# Fitting a helical minibinder to the strands of YqfC

YqfC is a sporulation protein from Clostridiaceae. The site explored here is a surface of strands and adjoining loops, and the binder is a 68-residue miniprotein that lays two helices against it.

Target sequence: MANKFDIPREAIEKIPKITIIGDEELTIENHGGILSFTDNEIRVKTCLGKMILKGRNFEIAYLSETTITVSGVFISFNLERRGDVDE

Starting binder: SVEEILEAMRAMIREIARLARRLADLLERGDEENEEEIEETIESIAALSRQFGRFYRRNERRLRARQQ

This is the structural model for those sequences.
């Protein structure tokens, strides 16, 4: 932590919050960046691990350093937990 | 608001830049072991670039109204 410059403390320490509105809109708060983006799959880094969204016709409705809102046809999400294989 | 639109555009460009840097690193190191990741990264950059253009076009009226 000693070498932090302008990284918001919330972005480093906060648990991701996922909000799903029906099957057409999903928001992730406190994301750590986009790892990959296609029309049918989005992978997002978080402090808990990777969140993988699958669906169709994905579009970015909003994006900031901490928030991403995606519209489209949402089919599923999966969380690949970081570090859950330690035991 | 216009400020939120500009923030979103900046964030999209930052993500594209990160992926572009990753692609450059993969091309420097990778051979066949990295081929799938290279293709995925190329597609992601292309898709995010299209999203940037669509986002700008959806908000173009608001951006122009602010300048008036």
């Amino acid at each position: 932590m000693a070498n932090k410059f302008d990284i918001p403390r919330e972005a480093i320490e906060k648990i991701p919050k996922i909000t799903i509105i029906g099957d057409e809109e999903l928001t992730i708060e406190n994301h750590g960046g986009i790892l990959s983006f296609t029309d049918n799959e989005i992978r997002v880094k978080t402090c808990l691990g990777k969140m993988i969204l699958k669906g169709r016709n994905f579009e970015i409705a909003y994006l900031s350093e901490t928030t991403i809102t995606v519209s489209g046809v949402f089919i599923s999400f999966n969380l690949e937990r970081r570090g859950d294989v330690d035991e | 608001s216009v400020e939120e639109i500009l923030e979103a555009m900046r964030a999209m460009i930052r993500e594209i830049a990160r992926l572009a840097r990753r692609l450059a690193d993969l091309l420097e190191r990778g051979d066949e072991e990295n081929e799938e990741e290279i293709e995925e990264t190329i597609e992601s950059i292309a898709a995010l670039s299209r999203q940037f253009g669509r986002f700008y076009r959806r908000n173009e009226r608001r951006l122009r109204a602010r300048q008036q």

At the outset, the binder's first helix runs past target Tyr62 to Glu65 and reaches Ile34 and Leu35. Its second covers target Ser36 to Thr38 and Phe58 to Ile60. Every structure and binding outcome here comes from a prediction model, and none is measured in the lab.

## Both helices, around target Ile34 and Phe37

The first design makes the binder mutations Leu19→Phe and Ser44→Thr, and computed binding goes up. Leu19 only grazes target Ile34 and Leu35, whereas the phenyl ring rests against them, plausibly covering more hydrophobic surface. Thr44 keeps serine's contacts with target Ser36 and Phe37, including a hydrogen bond to the Phe37 backbone. Either mutation could be responsible, and both enter the current lead.

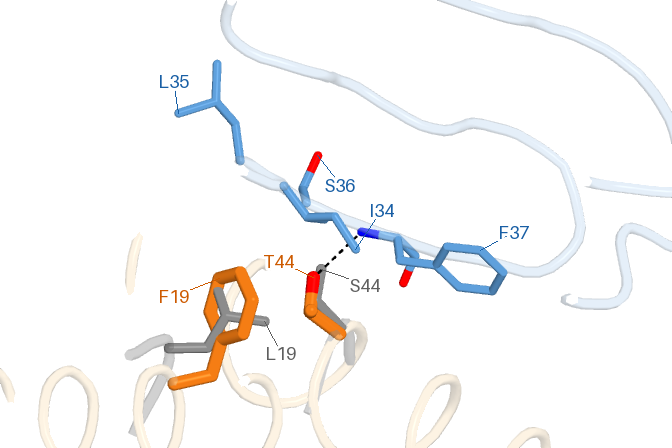
Leu19→Phe and Ser44→Thr beside target Ile34 to Phe37, with old side chains gray, new ones orange and target residues blue. Here and below, any dashes link polar atoms that lie close in one sampled model; the discussion ignores those that don't recur across predictions.

Ala11→Leu with Thr44→Asn is expected to hurt. Leu11 extends alanine's contact with target Leu63 and Ser64 to Glu65, and Asn44 bonds to Ser36 but no longer nestles against Phe37. Binder Glu7 also loses its hydrogen bond to target Tyr62, so leucine may be nudging the first helix aside.

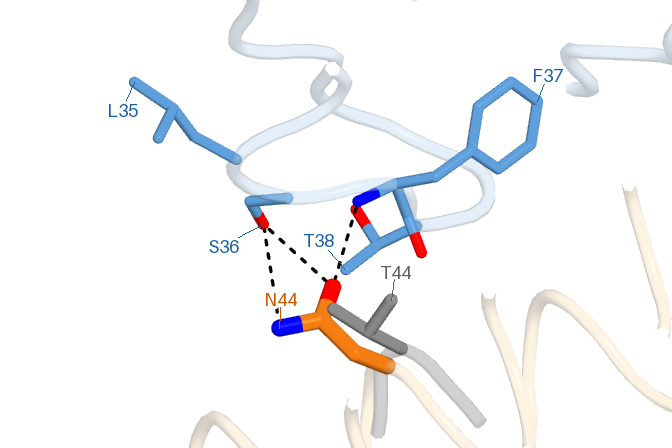
Thr44→Asn beside target Leu35 to Thr38.

Arg21→Ala leaves predicted binding about level. Neither side chain has a lasting contact with the target, and the lead keeps its arginine.

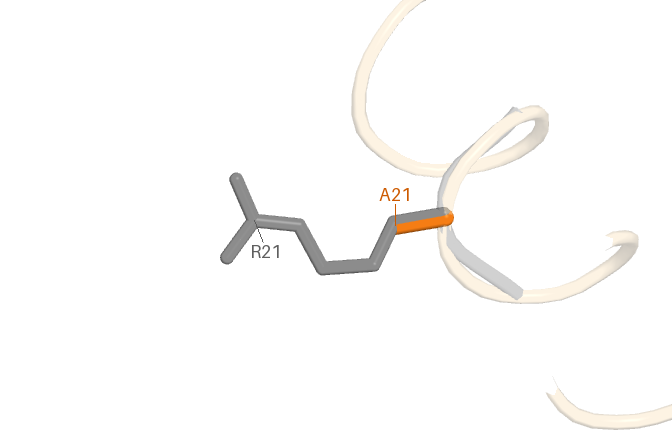
Arg21→Ala, with no target residue near enough to draw.

Ala47→Gly brings a predicted loss. Alanine's methyl group sits against target Phe37 and Thr38, while glycine merely brushes Phe37, and binder Arg54 loses its salt bridge to target Glu59. In this setting, the missing methyl or glycine's flexibility may loosen the helix.

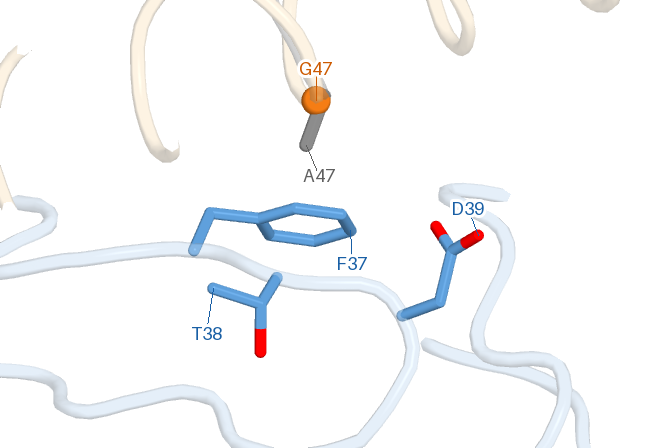
Ala47→Gly beside target Phe37, Thr38 and Asp39.

## The first helix and target Tyr62 to Glu65

With Ala11→Val and Thr44→Arg, computed binding goes down sharply. Val11 reaches target Glu65, as leucine did, while Arg44 abandons Phe37 for the Leu35 backbone. Binder Phe19 also slips off target Ile34. Both new side chains may be too bulky, though their effects cannot be separated.

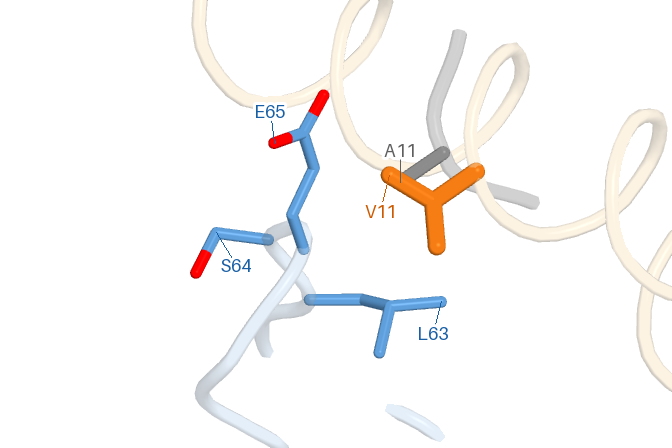
Ala11→Val beside target Leu63, Ser64 and Glu65.

The next design combines Ala8→Pro, Ala11→Gly, Phe19→Trp and Arg50→Gln, for a large predicted loss. The old residues touch target Tyr62, Leu63, Ile34 and Asp39, among others, but the variant cannot be placed reliably, so its contacts are unknown. Proline and glycine close together could destabilize the first helix.

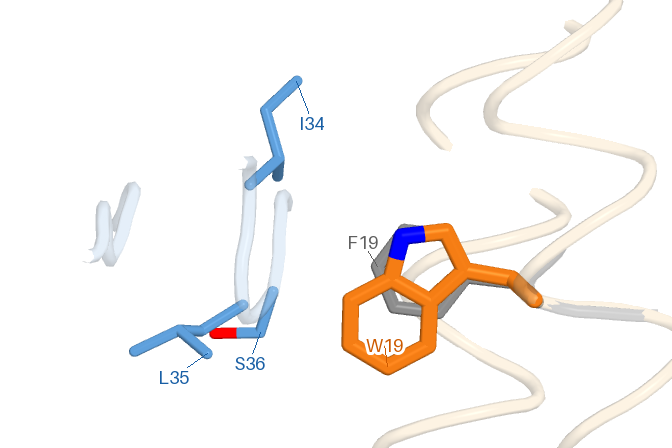
Phe19→Trp beside target Ile34, Leu35 and Ser36, with the variant overlaid on the earlier pose.

Ala8→Thr is expected to help. Threonine retains alanine's contact with target Tyr62, also meets Leu63, and hydrogen-bonds to the Leu63 backbone. Binder Glu4 and Glu7 settle against the tyrosine too. A short side chain bearing both a methyl and a hydroxyl seems well matched to an aromatic ring beside exposed strand backbone. Thr8 joins the current lead.

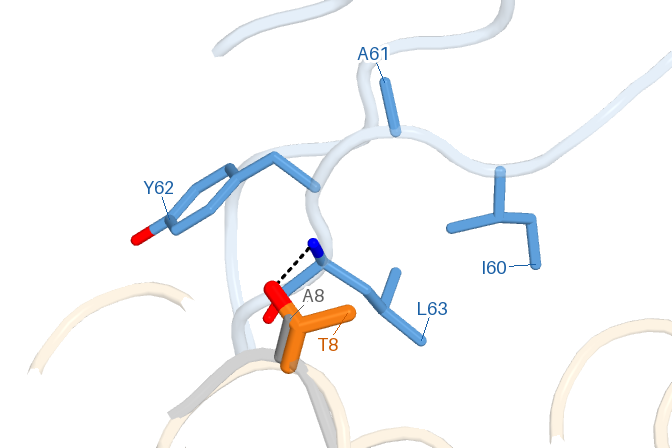
Ala8→Thr beside target Ile60 to Leu63, with the old binder overlaid on the new pose.

## Around target Glu59, Ile60 and Leu63

Pairing Glu15→Tyr with Gln51→Thr makes little predicted difference, and the lead stands. Tyr15 broadens the contact at target Ile34 to Gly33 and Leu63 and bonds to the Ile34 backbone, but binder Arg18 and Phe19 let go of Ile34. Thr51 still meets target Phe37, Glu59 and Ile60, without glutamine's bonds to the Phe58 and Ile60 backbone. Gains and losses may cancel.

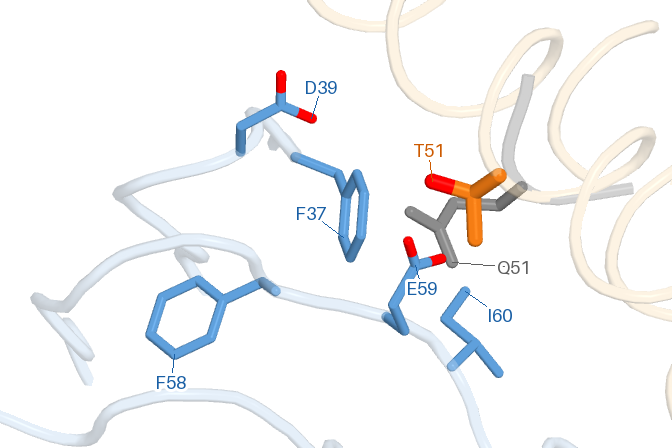
Gln51→Thr beside target Phe37, Asp39 and Phe58 to Ile60.

Computed binding also holds steady with Glu43→Asp and Gln51→Ser, so neither is kept. Either acid only skims target Phe37 and Thr38. Ser51 preserves the bond to the target's Ile60 backbone and adds one to Glu59, perhaps compensating as binder Arg58 disengages from those residues.

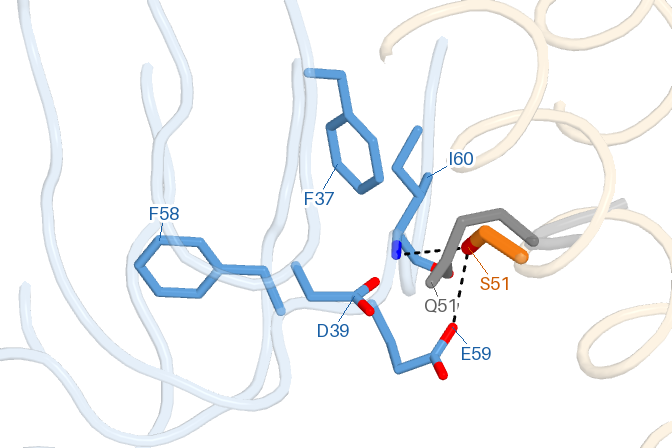
Gln51→Ser beside target Phe37, Asp39 and Phe58 to Ile60.

Glu7→Met, Arg18→Pro, Glu40→Ala and Gln51→Ser together are expected to hurt badly. Met7 cannot hydrogen-bond to target Tyr62, Pro18 drops the bond to the Ile34 backbone, and Ala40 leaves Ser36. Ser51 still bonds to the target's Ile60 backbone. A mid-helix proline is a natural suspect, though it is not tested alone.

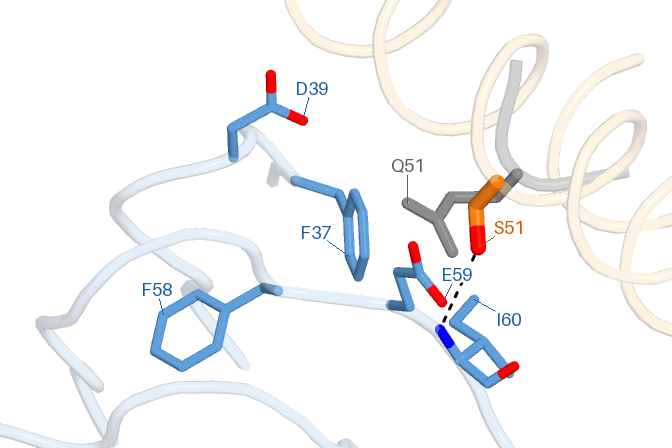
Gln51→Ser amid target Phe37, Asp39 and Phe58 to Ile60.

Ala11→Ser leaves computed binding much the same. Serine stays against target Leu63 and Ser64 and adds a hydrogen bond to the Leu63 backbone, which may only repay the cost of taking its hydroxyl out of water. The lead keeps alanine.

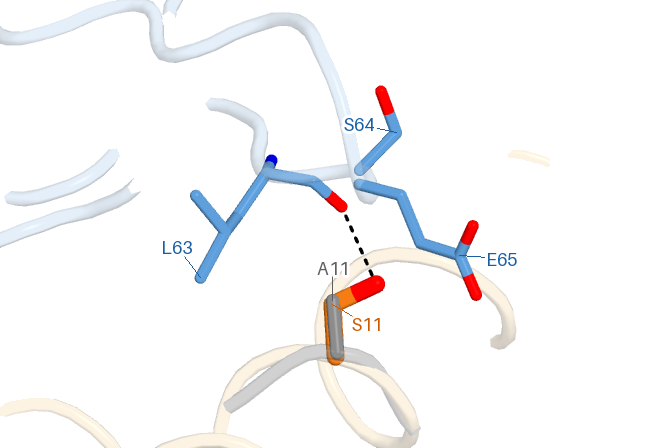
Ala11→Ser beside target Leu63, Ser64 and Glu65.

## The second helix and target Ser36 to Asp39

A design with Glu15→Ala, Glu43→Ala, Arg50→Pro and Phe55→Ile shows no clear predicted change and is set aside. Ala15 leaves target Ile34, and Pro50 forfeits the salt bridge to Asp39, suggesting that neither contact is essential. Binder positions 43 and 55 remain marginal. The contacts do not explain why proline is tolerated here.

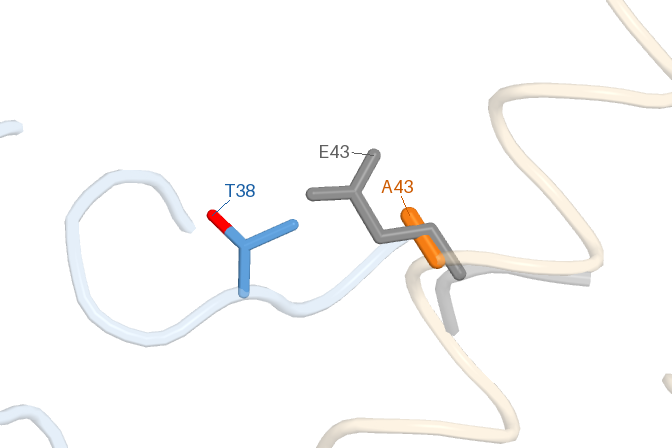
Glu43→Ala beside target Thr38.

Glu4→Gln, Phe19→Arg, Thr44→Ala and Leu48→Val produce a steep predicted loss. Gln4 stays on target Tyr62, but Arg19 trades hydrophobic contact with Ile34 and Leu35 for a bond to the Leu35 backbone. The shorter Ala44 and Val48 both lose target Phe37. Uncovering this nonpolar patch is a likely cause.

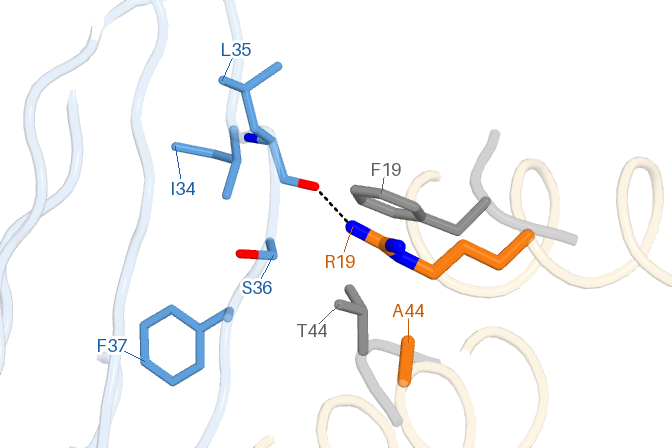
Phe19→Arg and Thr44→Ala beside target Ile34 to Phe37.

Computed binding goes far down with Glu4→Ile, Glu40→Ser, Thr44→Tyr and Arg50→Glu. Ile4 keeps target Tyr62, while Ser40 leaves Ser36. Tyr44 spreads onto target Ile34 but lacks threonine's bond to the Phe37 backbone. Glu50 puts a negative charge where arginine paired with target Asp39. Crowding and charge repulsion could both contribute.

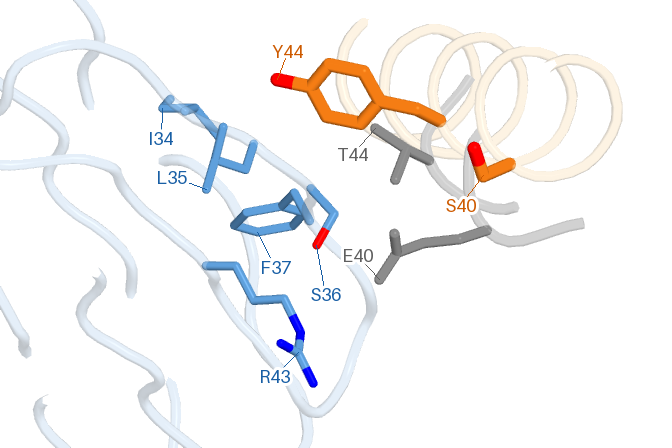
Thr44→Tyr and Glu40→Ser beside target Ile34 to Phe37 and Arg43.

## Between target Phe37 and Ile60, and along Leu63

Gln51→Trp alone is expected to hurt greatly. Tryptophan lies against target Phe37, Phe58 and Glu59 and bonds to Asp39, but gives up glutamine's bonds to the Phe58 and Ile60 backbone. Binder Arg58 loses its bond to Ile60 as well. Since threonine shed the same glutamine bonds in a design that held level, the ring's bulk is the likelier problem.

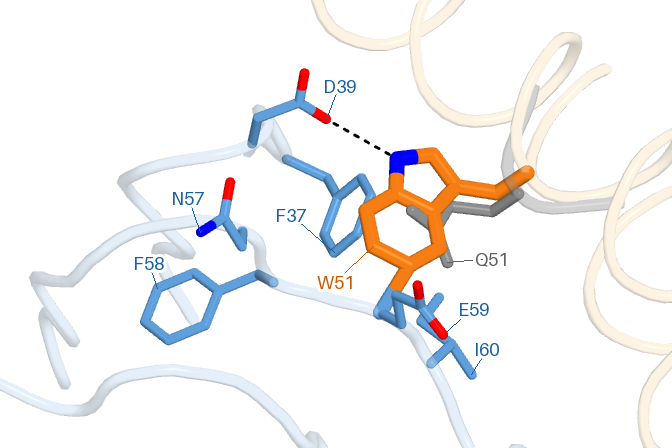
Gln51→Trp beside target Phe37, Asp39 and Asn57 to Ile60.

Combining Ala11→Ser, Ala47→Gly, Arg50→Gly and Gln51→Ser gives a predicted gain. Ser11 bonds to the target's Leu63 backbone, and Ser51 touches Phe37 while bonding to Glu59 and the Ile60 backbone. Gly47 hardly reaches target Phe37, and Gly50 gives up Asp39.

Earlier, Gly47 alone was unfavorable and Ser11 alone was neutral, so context appears to matter. Shrinking several neighbors together may let the second helix seat differently, though the contacts do not establish this. All four mutations enter the current lead.

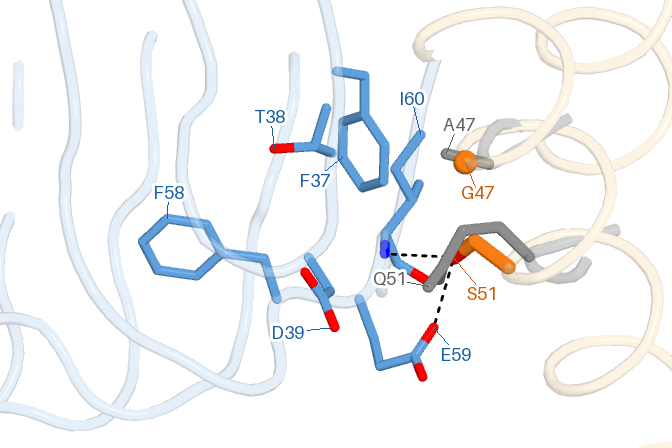
Gln51→Ser and Ala47→Gly beside target Phe37 to Asp39 and Phe58 to Ile60.

Glu4→Ala with Ser11→Asn barely moves computed binding, and neither is adopted. Ala4 still touches target Tyr62, while Asn11 preserves the bond to the Leu63 backbone and also meets Ser64. Serine and asparagine appear able to do the same job here.

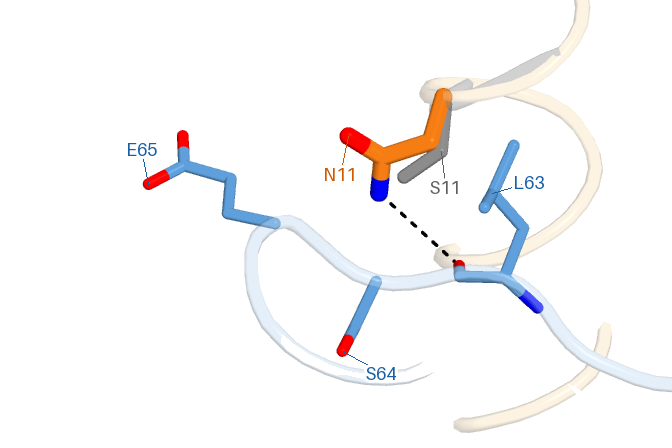
Ser11→Asn beside target Leu63, Ser64 and Glu65.

## What the YqfC surface wants

The best design carries Thr8, Ser11, Phe19, Thr44, Gly47, Gly50 and Ser51. Its interface is confidently modelled, and its predicted binding is far better than the starting binder's.

Final binder: SVEEILETMRSMIREIARFARRLADLLERGDEENEEEIEETIETIAGLSGSFGRFYRRNERRLRARQQ

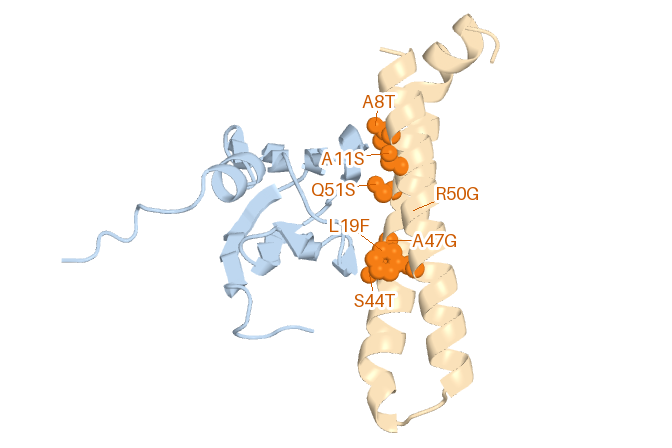
The final complex, with the target pale blue, the binder pale orange and side chains that differ from the start as orange spheres.

The predictions favor compact polar side chains that reach the target's strand backbone: binder Thr8 at target Leu63, Thr44 at Phe37 and Ser51 at Ile60. Thr8 has the clearest support, having been tested alone. Binder position 11 accepts alanine, serine or asparagine, and position 51 also accommodates glutamine or threonine.

They also favor hydrophobic cover, with binder Phe19 over target Ile34 and Leu35, Leu48 on Phe37, and Met12 on Ile60. Binder Arg14 and Arg54 pair with target Glu65 and Glu59, though neither they nor Met12 were varied. The salt bridge to target Asp39 looks dispensable.

The predictions argue against tryptophan at binder position 51, and against glycine at 47 as a lone change. On weaker evidence from combined mutations, they also disfavor leucine or valine at 11, replacing Phe19 or Thr44, and proline in the first helix.